The target was a putative beta-lactamase-inhibitor-like, PepSY-like domain-containing protein from Salegentibacter, and the sequence shown may be one domain of it. The binder was a nanobody of 116 residues, numbered sequentially along the chain and not by an antibody scheme. The structures were predicted, and the binding outcomes were judged from those predicted interfaces; nothing was measured.

Target sequence: MKRLFITGLLVFFGLTFGHAQKSELPEMVSAYVSQLFPNEKIKTVKVDKGDNWETYEIKMSGGTELSFDQNNQPTEIKCKSRIPASALPLNIAGYVTKNHPNIKIVEYEMDEEGHEVELENGDELEFDPEGNFVEMD

Starting nanobody sequence: EVQLVESGGGQVETGGSLRLSCQASGSVSLITMMAWFRQRPGKEREFVATIASSDSTTTYGSSVKGRFTISRDNAKSTVYLQMNSLKPEDTAVYYCYAWAAGRNSWGQGTQVTVSS

Here is the predicted structure of the unmutated complex.
């Protein structure tokens, strides 16, 4: 049977590399990414524990890019297609849905000054740290 | 900021069930995902389950899939972990966790002990 022929000599390197790449991310981060983008695969993972702002950077097979800080907080999500509403705080996602219906969100950024959402038409929405709408560019 | 309070832990026999609760308070509108983690004796804290705030999509650790169910009640800002078919290796301190914009939030933990 083909299953019995996974010999440790040849196949274990490939399996070991796959498991090693997955173990470089906190399990919560990898679960979060897979939950948000179930139709994309993780292609690259960059880990820089000396970089508090972009400790983990992930590129996905569909072109999605994500960054997480040292506390596993998402700091940036960029999509070519659409960021699901579940990636955003409820009040921000609610504001966008109510005031900009049927327009895709393509970028989300978060830092100490607040949140920024970019829509597919190029409009940028700014929110304060509590998620209250501030302005649109 | 978000505060998390777990409850519902206790002692149960192998094969039994427990339901854990985690109530969130404070800036709960900033939460995007809540999760359960656990720390077994002598082990590092490990992932158990997640639930997204907006669409209730769930993910489970492989050791608990099929036995544990995470759910939530947004009106009460509460997340639950239904634990069925408990085994001695499920003995751990269970921690609630929330991803909120701006900071991580952990509960204080609740002890679950599964006796043989």
């Amino acid at each position: 049977m083909k299953r019995l022929f996974i010999t440790g000599l040849l196949v274990f390197f490939g399996l070991t590399f796959g498991h090693a790449q997955k173990s470089e991310l906190p399990e919560m981060v990898s679960a979060y990414v897979s939950q948000l983008f179930p139709n994309e695969k993780i292609k690259t993972v960059k880990v820089d524990k000396g970089d508090n702002w972009e400790t983990y950077e992930i590129k996905m097979s569909g072109g999605t890019e994500l960054s997480f800080d040292q506390n596993n907080q998402p700091t940036e999500i960029k999509c070519k297609s659409r960021i699901p509403a579940s990636a955003l705080p409820l009040n921000i996602a609610g504001y966008v849905t109510k005031n900009h219906p049927n327009i895709k969100i393509v970028e989300y950024e978060m830092d100490e000054e607040g949140h920024e959402v970019e829509l597919e038409n190029g409009d940028e929405l700014e929110f304060d740290p509590e998620g209250n709408f501030v302005e649109m560019d | 900021e978000v505060q998390l309070v777990e409850s519902g832990g206790g002692q149960v026999e192998t094969g039994g069930s427990l339901r854990l609760s985690c109530q969130a308070s404070g800036s709960v509108s900033l939460i995007t995902m809540m999760a359960w983690f656990r720390q077994r004796p002598g082990k590092e804290r490990e992932f158990v389950a997640t639930i997204a705030s907006s669409d209730s999509t769930t993910t489970y650790g492989s050791s608990v899939k099929g036995r544990f169910t995470i759910s939530r009640d947004n009106a009460k800002s509460t997340v639950y972990l239904q634990m069925n078919s408990l085994k001695p290796e499920d003995t751990a301190v269970y921690y609630c966790y929330a991803w909120a914009a701006g900071r991580n939030s952990w509960g204080q933990g609740t002890q679950v002990t599964v006796s043989s």

The site on the target centered on two helical stretches. The first presented E27, M28, A31, Y32, Q35 and L36, a largely nonpolar face with polar residues among it. The second presented A85, S86, A87, L90 and N91, with the loop residues L88 and P89 between them. Around these lay the loop residues N72, Q73 and P74, the strand residues M110 and D111, and the acidic E130 near the C-terminus.

In the starting design, CDR1 of the nanobody lay near the second helix, with S29 at L90 and N91, T32 on L88 and P89, and L30 on E130. M33 reached M28 and Y32 on the first helix. In CDR2, the S54 side chain hydrogen-bonded to the backbone of S86, T57 bonded through its backbone to Q35, and T59 packed on A31. In CDR3, Y97 packed on M28, W99 covered M28, Y32, F68, N72 and P74, and R103 and N104 bonded to Q73. This design served as the reference.

Relative to the reference, the I31F + A35L mutant was predicted to bind about equally well. Both positions are in CDR1. I31 had touched L90 only lightly, and F31 gained a backbone-backbone hydrogen bond there. A35 had been marginal to M28, and L35 was equally marginal to A31. Elsewhere, M33 exchanged M28 for L36, the F47 backbone bonded to E27, and R103 formed a salt bridge with E130. The larger side chains probably added little because they met so little of the target. The reference was kept.

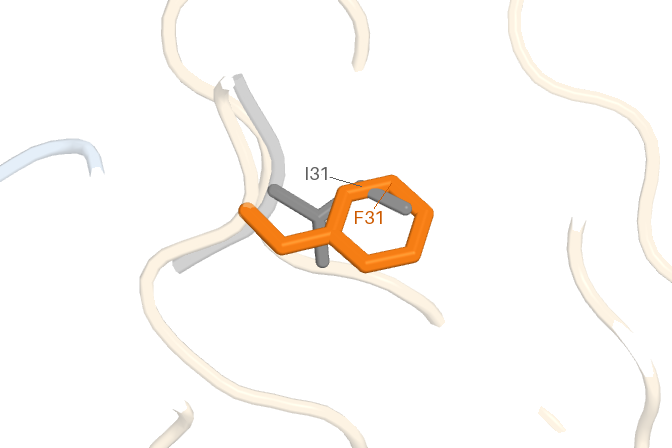
I31F in CDR1, with the old side chain in gray and the new one in orange; the target is blue in these close-ups, but none of its residues is close enough to be drawn here. Each close-up shows one of several predicted models, with close polar atoms joined by dashes; only those that persist from model to model count as bonds in the text.

As a variant of the reference, the T59V mutant was predicted to be a stronger binder of the target. T59, in CDR2, had packed on A31; V59 packed on both A31 and Q35. I31 also gained a backbone-backbone hydrogen bond with L90, T32 moved from P89 to A87, and S54 lost its packing on S86. The nonpolar valine side chain probably suited A31. This mutant became the reference.

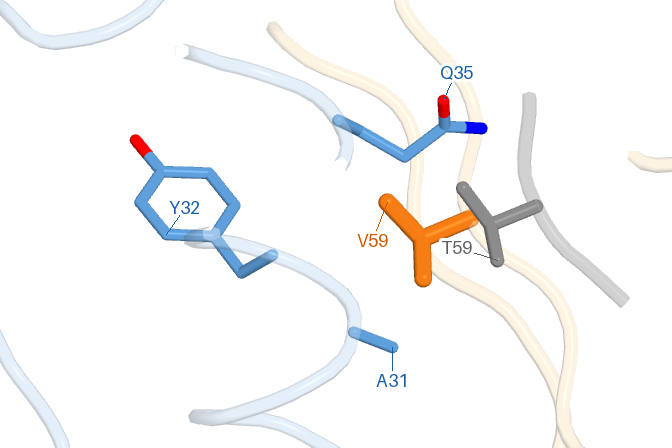
T59V in CDR2, beside target residues A31, Y32 and Q35.

The S29F + L30G mutations were predicted to impair binding. In the reference, S29 made a backbone-backbone hydrogen bond with N91 and packed on it, while L30 packed on E130. Neither replacement had a reliably modelled contact. Glycine has no side chain with which to replace the leucine packing, which may have contributed, but the two mutations were not separated. The reference was retained.

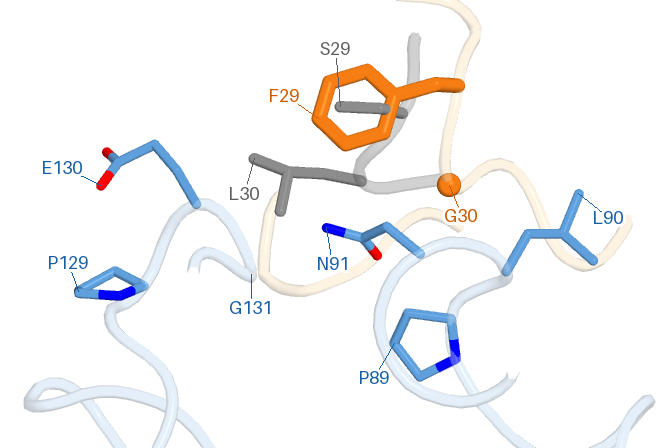
S29F and L30G in CDR1, near target residues P89, L90, N91, P129, E130 and G131.

Scoring the A101D + G102Q mutant suggested poorer predicted binding to the target. Both positions are in CDR3. A101 had sat lightly against M110, H115 and P129, and the G102 backbone had hydrogen-bonded to Q73. The mutant's contacts at these positions could not be placed with confidence. A charged aspartate may have been poorly suited to the nonpolar M110 and P129, although the share of each mutation was unknown. The reference did not change.

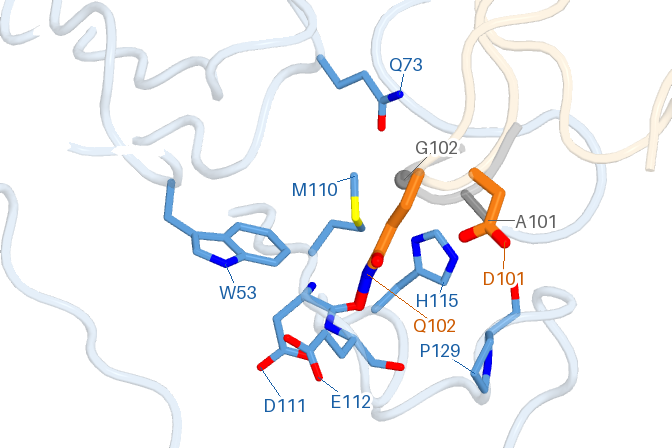
A101D and G102Q in CDR3, near target residues W53, Q73, M110, D111, E112, H115 and P129.

Relative to the reference, the S29G + Y97W mutant was predicted to bind much worse. S29 had its backbone and packing contacts with N91, and Y97, in CDR3, packed on M28. Neither was recovered reliably in the mutant. The bulkier tryptophan may have fitted poorly at M28, but the contacts did not establish this or divide the loss between the positions. The same reference went forward.

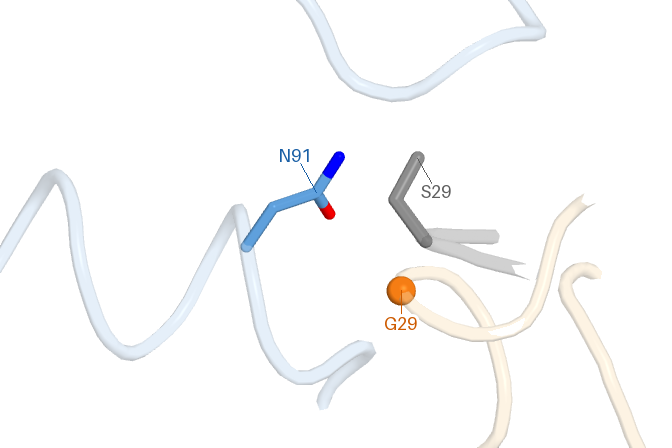
S29G in CDR1, beside target residue N91.

As a variant of the reference, the S29A + S54D mutant was predicted to be an equally effective binder of the target. A29 kept the backbone-backbone bond and packing with N91 and added a backbone-backbone bond with L90. D54 lost the side-chain hydrogen bond to the S86 backbone but packed on S86. T32 gained packing on P89, while I31 lost its backbone bond with L90. The contacts of residue 29 were probably tolerant of losing the serine hydroxyl because its hydrogen bonds ran through the backbone. Neither mutation was adopted.

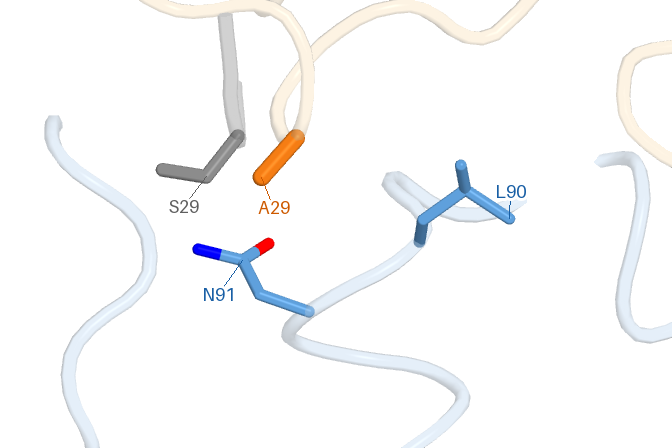
S29A in CDR1, beside target residues L90 and N91.

The T32S + W99Y mutations were predicted to impair binding. T32 had packed on A87 and L88, and W99 had packed broadly on M28, Y32, N72, Q73 and P74. No dependable contacts were modelled for S32 or Y99. Tyrosine has a smaller aromatic surface than tryptophan, which may have weakened the CDR3 packing, though T32S was changed at the same time. The reference stayed in place.

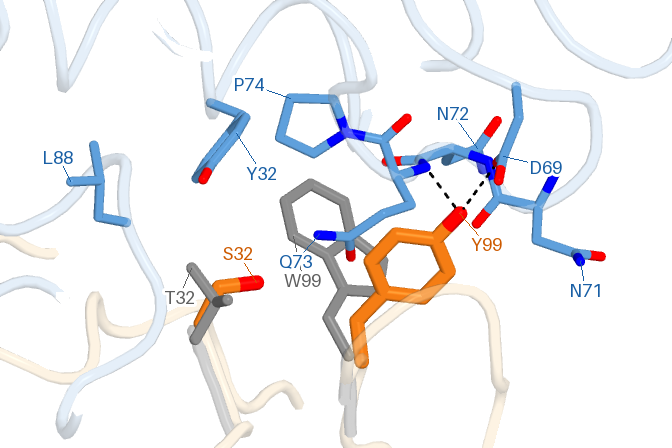
T32S in CDR1 and W99Y in CDR3, near target residues Y32, D69, N71, N72, Q73, P74 and L88.

Scoring the V59T + W99Y mutant suggested much poorer predicted binding to the target. V59 had packed on A31 and Q35, and W99 on the same broad surface as before; neither new residue had a confident contact. Because V59T restored the original residue, this mutant was the starting design with W99Y alone. The smaller aromatic surface of tyrosine again offered a plausible reason, but two positions differed from the reference. V59 and W99 were both kept.

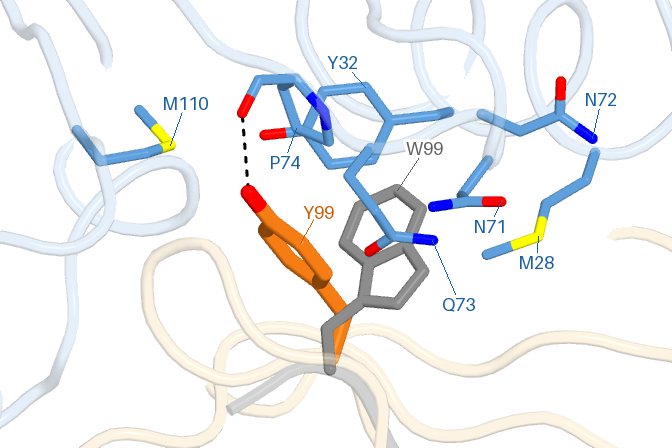
W99Y in CDR3, near target residues M28, Y32, N71, N72, Q73, P74 and M110.

Relative to the reference, the S54A + V59T mutant was predicted to bind better. A54 gave up the side-chain hydrogen bond to the S86 backbone and packed on A85. T59 exchanged packing on A31 and Q35 for a hydrogen bond to Q35. M33 gained packing on Y32 and Q35, and T32 on P89, while S29 lost its contacts with N91 and I31 its backbone bond with L90. The small, nonpolar alanine probably suited A85. With T59 restored, this mutant differed from the starting design only by S54A, which therefore accounted for its predicted gain over that design. It became the reference.

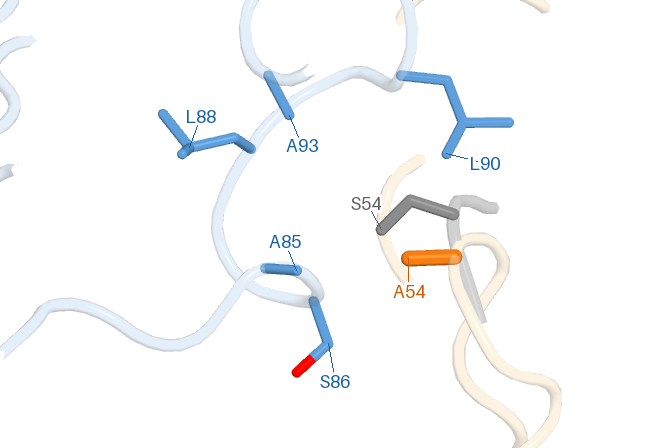
S54A in CDR2, near target residues A85, S86, L88, L90 and A93.

As a variant of the reference, the S29I + L30V mutant was predicted to be a much weaker binder of the target. S29 now only grazed P89 and E130, while L30 packed on both. Neither mutant residue made a contact that could be modelled confidently. Valine is smaller than leucine and may have covered P89 less well, but the contribution of S29I could not be separated. The reference was unchanged.

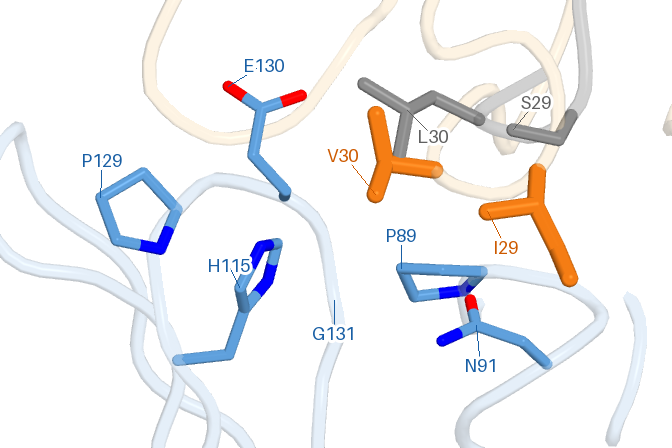
S29I and L30V in CDR1, near target residues P89, N91, H115, P129, E130 and G131.

The S29N + T32S mutations were predicted to improve binding. N29 made a backbone-backbone hydrogen bond with L90 and packed on N91, where S29 had made only slight contacts with P89 and E130. S32 kept packing on L88 but lost A87 and P89. A52 gained packing on S86, and A101 lost packing on P89. The polar asparagine side chain was probably compatible with N91, although the pair did not isolate its effect. Both mutations were carried forward.

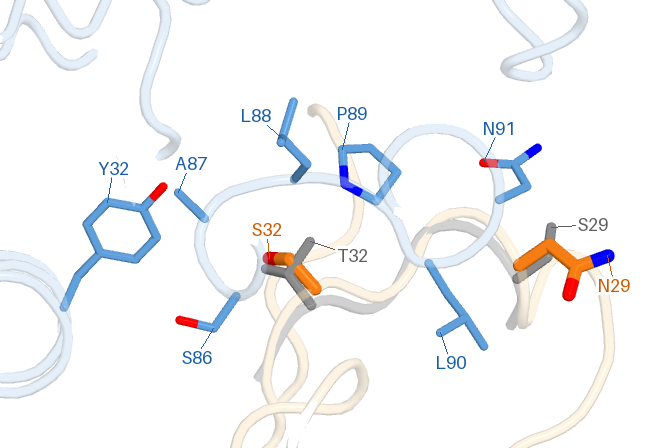
S29N and T32S in CDR1, near target residues Y32, S86, A87, L88, P89, L90 and N91.

Scoring the S53N + G102Y mutant suggested better predicted binding to the target. N53, in CDR2, remained only lightly in contact with L90. In CDR3, G102 had merely approached Q73, whereas Y102 packed on W53, D69, Q73, M110, D111 and E112 and hydrogen-bonded to D69. The N104 backbone gained a bond to Q73, and A52 lost its packing on S86. Tyrosine probably suited this mixed surface by combining an aromatic ring with a polar hydroxyl, but the gain belonged to the pair. This mutant became the reference.

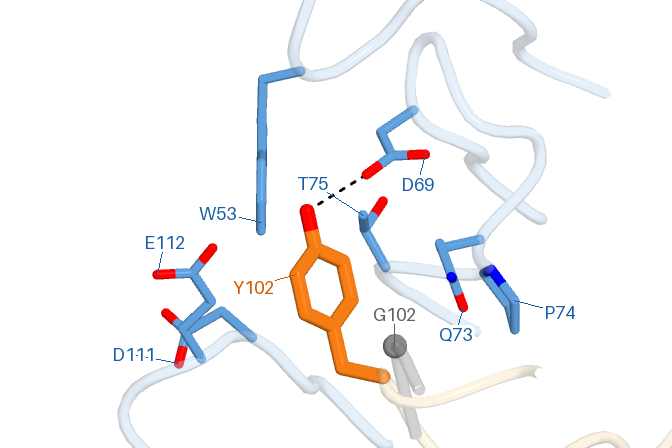
G102Y in CDR3, near target residues W53, D69, Q73, P74, T75, D111 and E112.

Relative to the reference, the Y102M + R103V mutant was predicted to bind worse. M102 kept packing on Q73, M110 and D111 but lost W53, D69 and E112, along with the hydrogen bond to D69. V103 lost the salt bridge between R103 and E130 and only brushed Q73. N29 gained a backbone-backbone bond with L90, while N104 lost its backbone bond to Q73. Uncharged valine could not replace the arginine's charge pairing, a likely contributor to the combined loss. Y102 and R103 were retained.

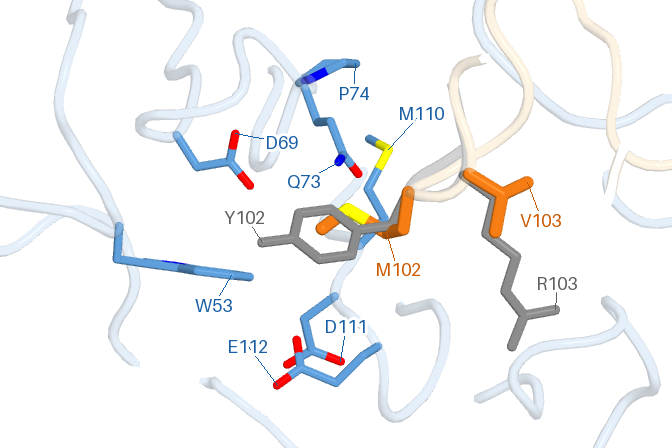
Y102M and R103V in CDR3, near target residues W53, D69, Q73, P74, M110, D111 and E112.

As a variant of the reference, the N53I + Y102G mutant was predicted to be an equally effective binder of the target. I53 packed on L90. G102 lost the broad tyrosine contacts and the bond to D69 but regained a backbone hydrogen bond to Q73. W99 gained packing on P74, and A54 lost packing on A85. The nonpolar contact between I53 and L90 may have offset part of the tyrosine loss. The reference was not replaced.

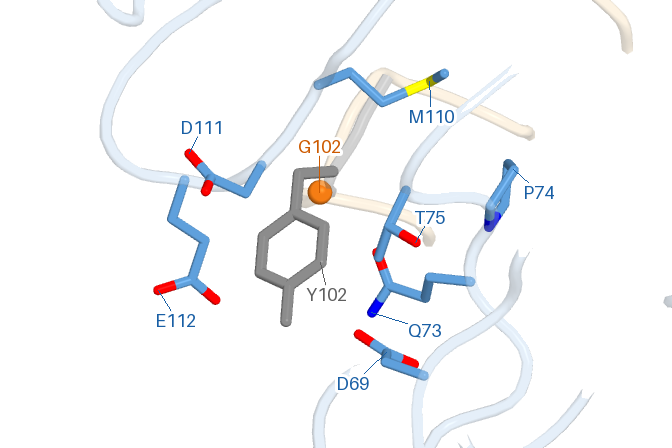
Y102G in CDR3, near target residues D69, Q73, P74, T75, M110, D111 and E112.

The T57S mutation was predicted to make no difference to binding. T57 and S57, in CDR2, both hydrogen-bonded to Q35 through the backbone and through the side chain. N29 also gained a backbone-backbone bond with L90. The hydroxyl shared by threonine and serine probably explained the tolerance. T57 remained in the reference.

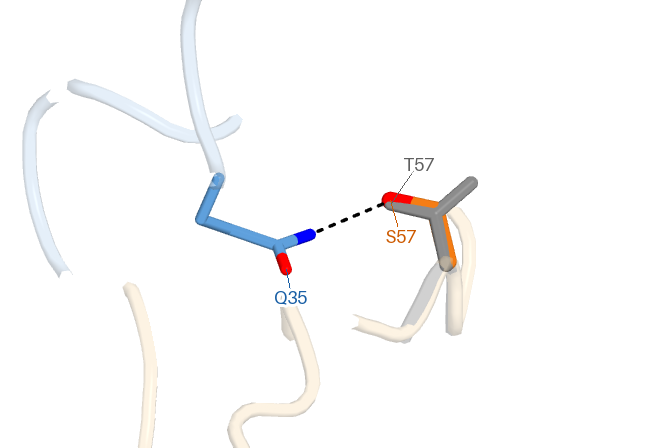
T57S in CDR2, beside target residue Q35.

The best design overall was the S53N + G102Y mutant, which also carried S29N, T32S and S54A from earlier rounds. It was predicted to bind much better than the starting design.

Final nanobody sequence: EVQLVESGGGQVETGGSLRLSCQASGSVNLISMMAWFRQRPGKEREFVATIANADSTTTYGSSVKGRFTISRDNAKSTVYLQMNSLKPEDTAVYYCYAWAAYRNSWGQGTQVTVSS

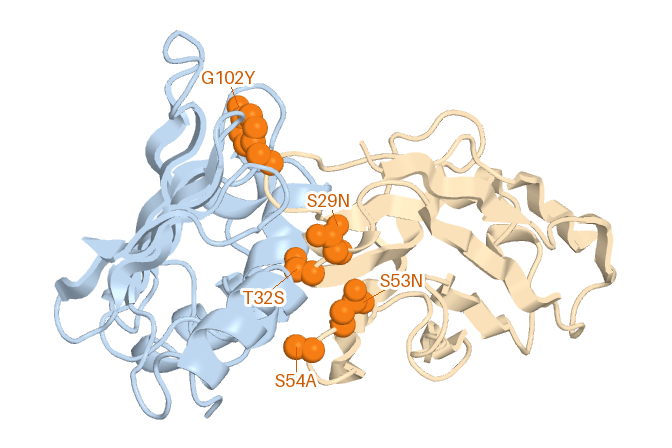
The whole final complex, with the target in pale blue, the nanobody in pale orange, and the side chains that differ from the starting design as orange spheres.

The predictions favored a binder that covered the first helix with nonpolar and aromatic side chains: M33 on Y32, Q35 and L36, Y97 on M28, and W99 on M28, A31 and Y32. Tryptophan was the safer choice at position 99, since both pairs containing W99Y scored worse, though neither isolated it. Y97W was best avoided on similarly incomplete evidence. Q35 favored hydroxyl side chains at position 57, where threonine and serine performed alike. Position 59 accepted valine or threonine, with the preference depending on the surrounding design.

At the second helix, a small alanine at position 54 was favored beside A85 and S86. Leucine at position 30 was worth keeping against P89 and E130, as both pairs that replaced it scored worse. Asparagine at position 29 appeared in a favorable pair and alanine in a neutral one, whereas phenylalanine, glycine and isoleucine appeared only in unfavorable pairs; none was tested alone.

In CDR3, R103 offered a charge partner for E130, and removing it was unfavorable in the one pair that did so. Y102 made broad contacts around W53, D69 and M110, but glycine was tolerated there alongside N53I, so tyrosine was useful and not proven essential. Aspartate at position 101 with glutamine at 102 was a combination to avoid.